The target was the heat shock protein HspQ from Candidatus Marinimicrobia.

Target sequence: MAYKFKIGHVVHHQRYDYFGVIFHADEVCRAEDRWYYRNRTQPTRQQPWYNVLVDGGSETYVAEENLEFDRTGKRIVHPMLNQMFLSYHDGRYFEMSLN

Starting nanobody, numbered sequentially along the chain: EVQLQASGGGLVQAGGSLRLSCAASGRTFSINTVAWFRQAPGKEREFVTAINWILNKTSYTDSVKGRFTISRDNAKNTVYLEMNSLKPEDTAVYYCATIIGGPPDFVTGEDDYDYWGQGTQVTVSS

Predicted structure:
């Protein structure tokens, strides 16, 4: 499947109206059934799902259909942000991997 | 991993107040939700209240609304439960529990919580 978002993209959750930064992506939902059925909705597992650092702290795992690109230019505040990313440009944070 | 330490319990007369603390340590940066549960003697453990970071909201079981207040202090990685107008039926062991990296929805079922603190006893005399 093609991913709509890349690592470091700032995204907005359409239903819960929060912002965050993508730090991992799966082609399909990798969550266990117990976790998946805790959600109020069950977006199809057969789409990309993203791990997101939520502005203000915390993290979550979100189906692609629930996310959109950030249009505000809002900078994200998260304790792990500076450990994962070095810079920000035009709606996306950029990482440097060790290798 | 996250460790939780609940404290602040004690004996109080009906109408009195207590403040419970739930201190978190370990991988606290990913805490999503902290909840308080309680278990009275001979009864099942029940949901009392929760605070959710993502929704920036609190939730309370009906019997404590208006009397209990949950809050957080991110600088200390601590969640507080302020209990006012205490009644004998509030007597229980109080437990804090947390969800790490979970969905943003409120969850009242104890089976969905990842880490649990030791209980702290609250006793309300008539």
């Amino acid at each position: 499947m093609a991913y709509k978002f890349k690592i470091g993209h700032v995204v907005h959750h359409q239903r819960y109206d929060y912002f965050g930064v993508i730090f991992h992506a799966d082609e399909v939902c990798r969550a266990e059934d117990r976790w998946y059925y805790r959600n109020r909705t069950q977006p199809t597992r057969q789409q990309p799902w993203y791990n997101v650092l939520v502005d203000g702290g915390s993290e979550t795992y979100v189906a692609e259909e629930n996310l959109e690109f950030d249009r505000t230019g809002k900078r994200i505040v998260h304790p792990m942000l500076n450990q994962m990313f070095l810079s920000y440009h035009d709606g996306r944070y950029f990482e440097m991997s060790l290798n | 991993e996250v460790q939780l330490q609940a404290s602040g319990g004690g004996l109080v007369q009906a109408g009195g107040s207590l403040r419970l603390s739930c201190a978190a340590s370990g991988r606290t940066f990913s805490i999503n939700t902290v909840a308080w549960f309680r278990q009275a003697p001979g009864k099942e453990r029940e949901f009392v209240t929760a605070i959710n970071w993502i929704l920036n909201k609190t939730s309370y079981t009906d019997s404590v609304k208006g009397r209990f207040t949950i809050s957080r202090d991110n600088a200390k990685n601590t969640v507080y439960l302020e209990m006012n107008s205490l009644k004998p039926e509030d007597t229980a062991v109080y437990y804090c529990a947390t969800i790490i990296g979970g969905p943003p929805d409120f969850v009242t079922g104890e089976d969905d919580y990842d880490y649990w603190g030791q209980g702290t006893q609250v006793t309300v005399s008539s």

All structures and outcomes described here were computed, and none was measured in an experiment.

Round 1 made the swaps F29I in CDR1 and I99V and P104E in CDR3. The model could not place the starting nanobody with confidence, so the old residues had no known partners. Predicted binding stayed about the same. The variant also lacked a reliable pose, and the start remained the parent, the design on which the next swaps were made.

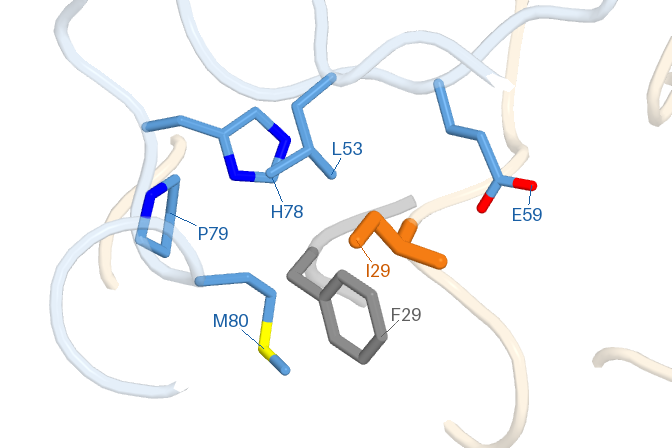
F29I is shown near target Leu53, Glu59, His78, Pro79 and Met80, with the old side chain gray, the new one orange and target residues blue. Only one of the repeated predictions is pictured each time, with dashes for its possible hydrogen bonds; the text follows the consensus of the predictions, so the two can differ.

Round 2 combined F29W, N52E in CDR2 and D105N, again at positions without known contacts. This design was predicted to bind better and became the parent. Trp29 lay against the target's Phe23, Leu53, Glu59, His78, Met80 and Met84, and formed a backbone hydrogen bond with its Ser58. Asn105 hydrogen-bonded to the backbone of target Arg38, while Glu52 found no steady partner. A large indole suits such a mostly nonpolar patch, though this round could not separate the swaps.

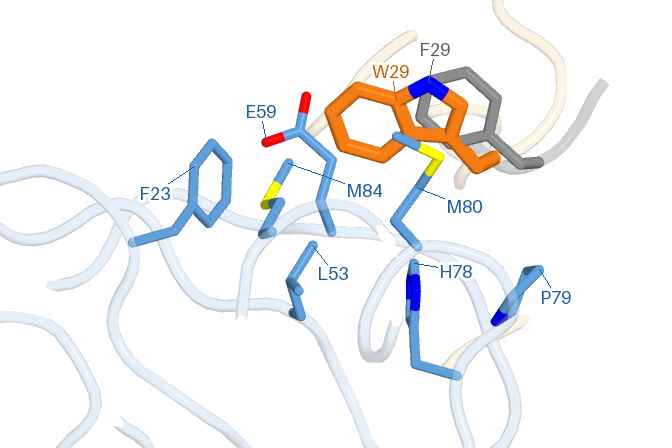
F29W is shown with target Phe23, Leu53, Glu59, His78, Met80 and Met84.

Round 3 tried I31V in CDR1, where isoleucine's backbone hydrogen-bonded to target Ser58. The nanobody was about as likely to bind as before, by the model, and the parent was kept. Valine made the same bond, which probably depended little on the side chain. Binder Asp112 lost a salt bridge to target Arg34 at no evident cost.

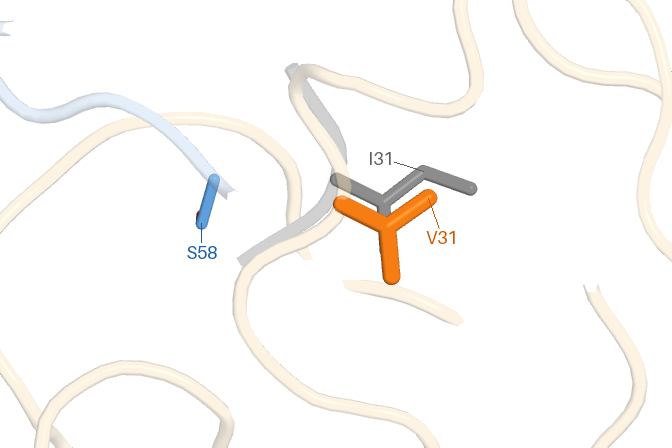
I31V is shown beside target Ser58.

In round 4, D111S replaced a CDR3 aspartate whose backbone bonded to target Arg34. Predicted binding hardly moved, and the swap was not carried forward. Serine preserved the bond, suggesting that the negative charge was dispensable.

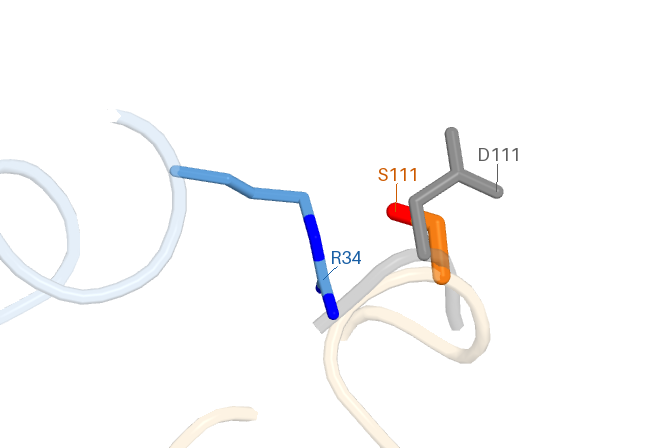
D111S is shown beside target Arg34.

Round 5 paired W29Y with S30Y. Trp29 had covered the patch around target Leu53 and Met80, and Ser30 had rested on target Glu59 and hydrogen-bonded to it. The variant was predicted to bind far worse and was discarded. No reliable pose remained. Tyrosine may have filled the patch poorly at 29, crowded the interface at 30, or both.

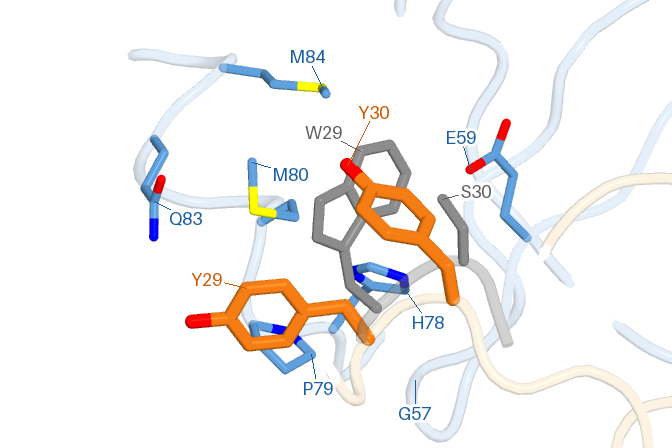
W29Y and S30Y are shown near target Glu59, His78, Pro79, Met80 and Met84.

Round 6 tested P104G, removing a CDR3 proline that leaned on target Tyr16. The model saw essentially no change in binding, so the parent stayed. Gly104 had no steady contact, and the salt bridge to target Arg34 passed from binder Asp112 to Asp114. The proline's contact apparently contributed little.

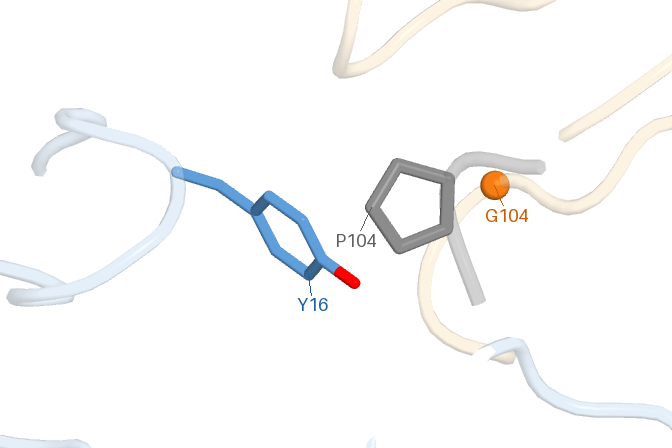
P104G is shown beside target Tyr16.

Round 7 brought together I54L in CDR2 and P104V. Ile54 had touched the target's Tyr18, Val54 and Thr60, and Pro104 its Tyr16. By the model, the result was less likely to bind, and it was dropped. Leu54 lost target Thr60, while Val104 moved to target Arg38 and Arg40. Binder Pro103 also left target Trp35 and Asn39. New hydrogen bonds from CDR1 seemingly did not make up for the disturbed packing, for which either swap could have been responsible.

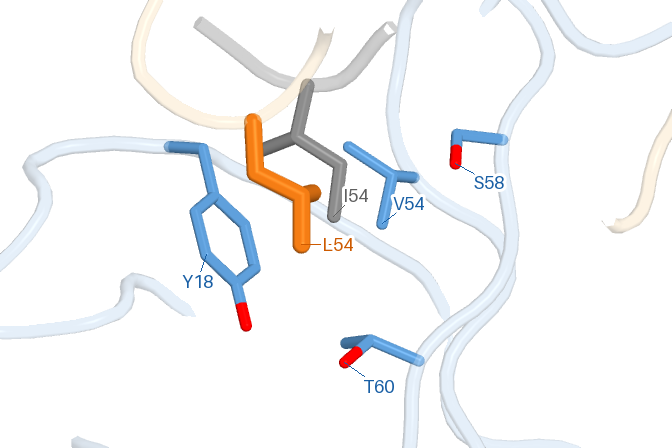
I54L is shown with target Tyr18, Val54, Ser58 and Thr60.

Round 8 introduced G101R and N105W in CDR3. Gly101 had only grazed target Glu59, and Asn105 had bonded to the backbone of target Arg38. The pair was predicted to bind far better, making this the new parent. Arg101 lay along target Glu59 in a salt bridge, and its backbone bonded to target Trp35. Trp105 spread over the target's Arg38, Asn39 and Arg40, the kind of surface on which a broad aromatic ring can lie flat. Both swaps added contact area, which plausibly outweighed the bonds lost by binder Gly102 and Asp112, but their separate shares were unknown.

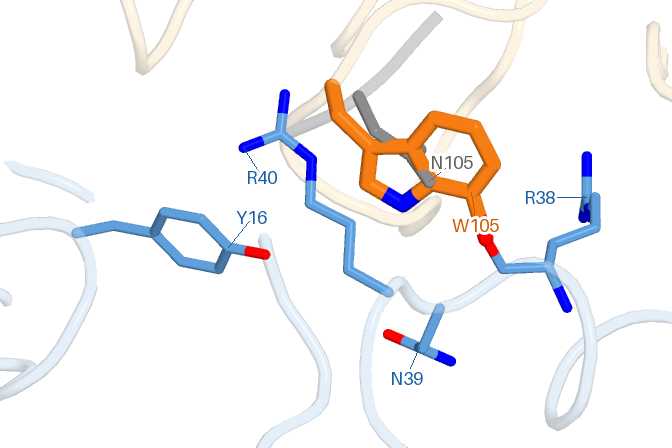
N105W is shown with target Tyr16, Arg38, Asn39 and Arg40.

Round 9 made the single swap R101I, replacing the arginine that paired with target Glu59 and bonded through its backbone to target Trp35. This nanobody was more likely to bind, by the model, and took over as the parent. Ile101 kept the backbone bond and packed along the target's Glu59, Thr60 and Tyr61. Binder Gly102 gained a backbone bond with target Tyr61, Trp105 reached target Trp35, and Asp114 paired with target Arg34. A close nonpolar fit against this strand appeared to be worth more than arginine's salt bridge.

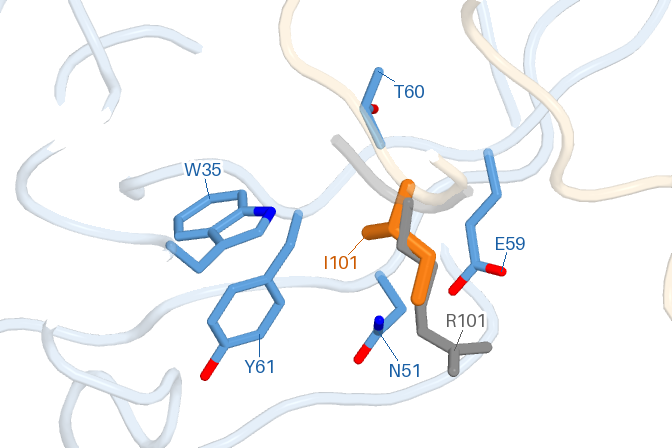
R101I is shown with target Trp35, Glu59, Thr60 and Tyr61.

Round 10 applied W29F. In this parent, Trp29 touched the target's Phe23, Leu53, Glu59, His78 and Met80, with backbone bonds to its Ser58 and His78. Predicted binding was far worse, and tryptophan was retained. Phe29 occupied the same patch but missed target Phe23 and lost the His78 bond. In CDR3, Gly102 lost its backbone bonds to target Glu59 and Tyr61. With the swap isolated, the likely lesson was that the larger ring both filled the patch and steadied the rest of the interface.

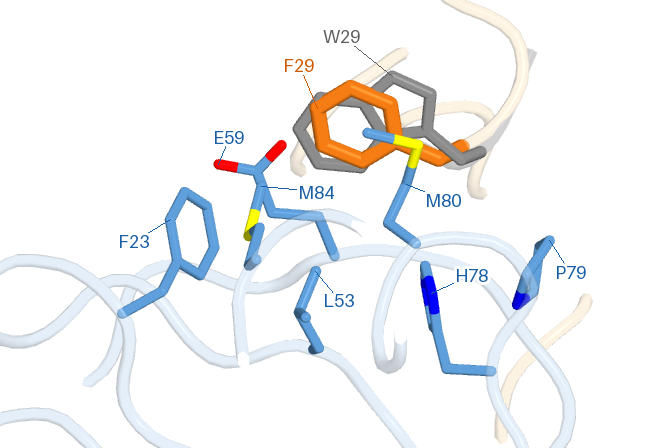
W29F is shown with target Phe23, Leu53, Glu59, His78 and Met80.

In round 11, S30N changed the serine that sat against target Glu59 and hydrogen-bonded to it. The model rated the variant far less likely to bind, and the parent stood. Asn30 still touched Glu59 but made no hydrogen bond, and binder Arg27 lost its salt bridge to the same glutamate. The backbone bonds from binder Trp29 to target His78 and from binder Gly102 to target Tyr61 also disappeared. Serine's small size and well-placed hydroxyl probably both mattered.

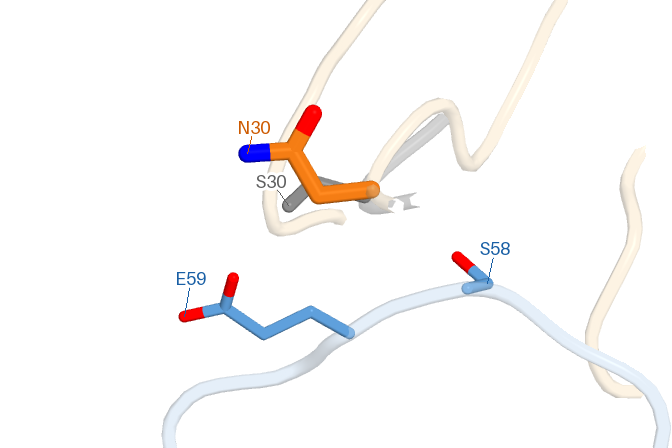
S30N is shown with target Ser58 and Glu59.

Round 12 combined G102E and Y113S in CDR3. Gly102 had paired backbone to backbone with target Glu59 and Tyr61, whereas Tyr113 had only brushed target Arg34. The design was predicted to bind far worse and was set aside. It could not be placed confidently, so no contacts explained the loss. A side chain at 102 may have obstructed the backbone pairing, although Y113S could also have contributed.

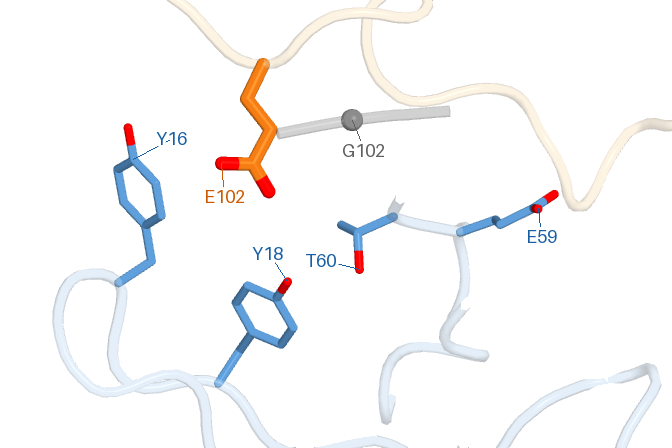
G102E is laid onto the parent's pose near target Tyr16, Tyr18, Glu59 and Thr60.

Round 13 tried S30R with P104L, replacing the serine bonded to target Glu59 and the proline resting on target Tyr16. Binding was far less likely, by the model, and neither swap was kept. Arg30 formed a salt bridge with Glu59, but binder Arg27 lost its own, and Trp29 lost its contact with target Phe23 and its bond to target His78. Leu104 shifted to target Arg38 and Asn39. As with asparagine, a larger residue at 30 may have unseated its neighbors, though leucine's part was unresolved.

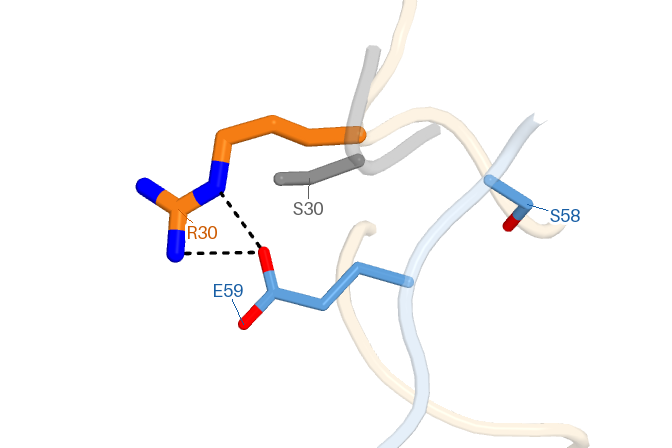
S30R is shown with target Ser58 and Glu59.

Round 14 made G102M, D111L and D112A. Gly102 had paired with the target strand at Glu59 and Tyr61, while the backbones of Asp111 and Asp112 had bonded to target Arg34 and Arg38, respectively. The combination was predicted to bind far worse, leaving the parent in place. Leu111 and Ala112 kept their bonds. Met102 gave up the strand pairing and lay on target Trp35 and Asn39, and binder Ile101 and Pro103 both lost contacts with Trp35. That made methionine the main suspect, though the removed charges may also have counted.

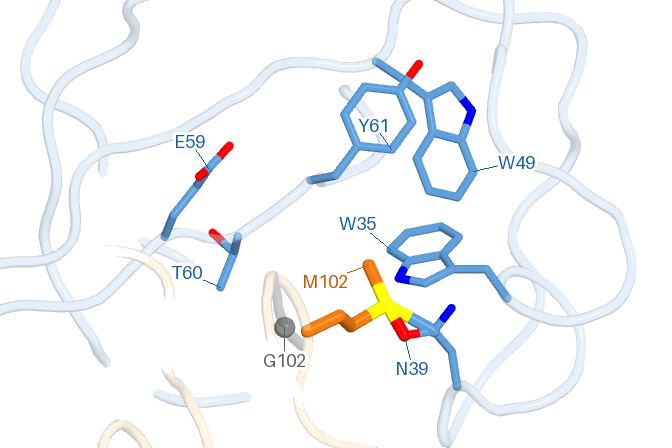
G102M is shown with target Trp35, Asn39, Glu59, Thr60 and Tyr61.

Round 15 paired I101T with P104T. Ile101 had packed along target Glu59, Thr60 and Tyr61, and Pro104 against target Tyr16. The model predicted far worse binding, and the variant was dropped. Thr104 still touched Tyr16. Thr101 gained a hydrogen bond to Glu59 but no longer reached Tyr61, and binder Gly102 lost its bond to that tyrosine. As with arginine, a polar contact at 101 seemed a poor substitute for nonpolar packing, although P104T was not ruled out.

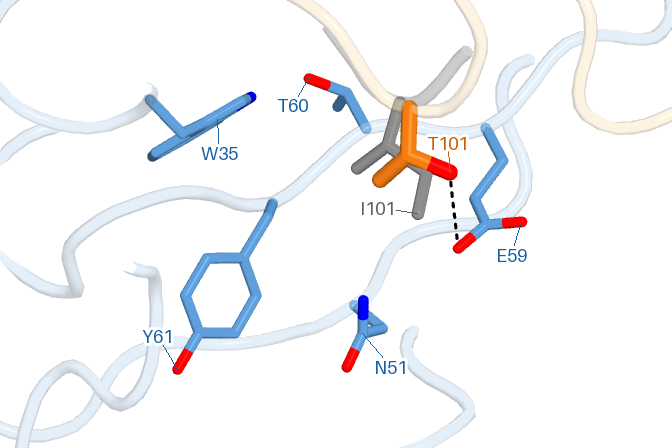
I101T is shown with target Trp35, Glu59, Thr60 and Tyr61.

Round 16 combined S30T, L55I in CDR2 and G102K. Ser30 had bonded to target Glu59, Leu55 had touched target Tyr16, and Gly102 had paired with the target strand. This variant was far less likely to bind, by the model, and was not kept. With no dependable pose, the cause stayed uncertain, but the result fit the earlier signs of limited room at 30 and 102.

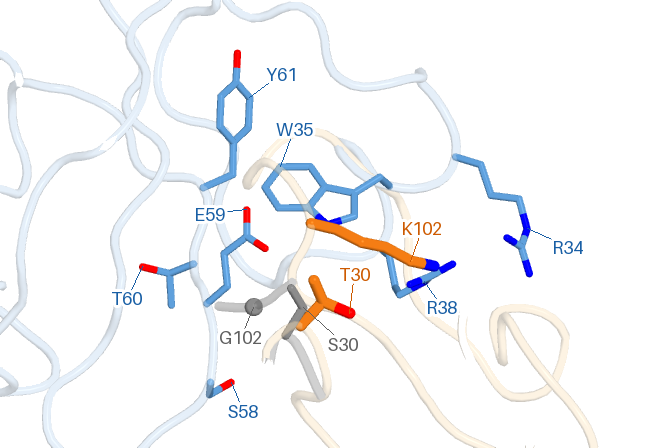
G102K and S30T are laid onto the parent's pose near target Trp35, Ser58, Glu59, Thr60 and Tyr61.

The best design was the one from round 9, which differed from the start by F29W, N52E, G101I and D105W. It had a confidently modelled interface and was predicted to bind far better than the starting nanobody.

Its sequence was: EVQLQASGGGLVQAGGSLRLSCAASGRTWSINTVAWFRQAPGKEREFVTAIEWILNKTSYTDSVKGRFTISRDNAKNTVYLEMNSLKPEDTAVYYCATIIIGPPWFVTGEDDYDYWGQGTQVTVSS

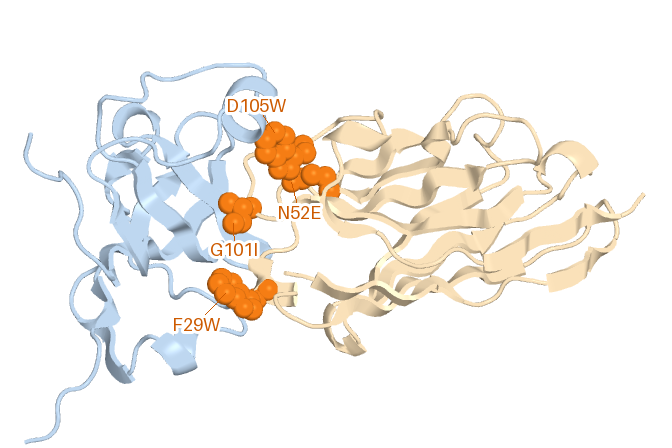
The whole complex is shown with the target pale blue, the binder pale orange and the side chains that differ from the start as orange spheres.

The predictions favored a binder that gripped the target's Ser58 to Tyr61 strand with both CDR1 and CDR3. In CDR1, that meant tryptophan at 29 to fill the target's Phe23, Leu53 and Met80 patch, with serine at 30 and arginine at 27 engaging target Glu59. In CDR3, it meant nonpolar isoleucine at 101 and glycine at 102 for close backbone pairing. Tryptophan at 105, though never tested alone, covered target Trp35, Arg38 and Asn39, while Asp114 offered a negative charge to target Arg34 and Arg38. CDR2 added nonpolar contacts through Trp53, Ile54 and Leu55.

In an earlier parent, the model tolerated smaller residues at binder positions 31, 104 and 111. It disfavored a smaller ring at 29 and every design that enlarged 30 or 102, although the swaps at 102 always came with others. It also disfavored trading close packing at 101 for a polar contact with target Glu59.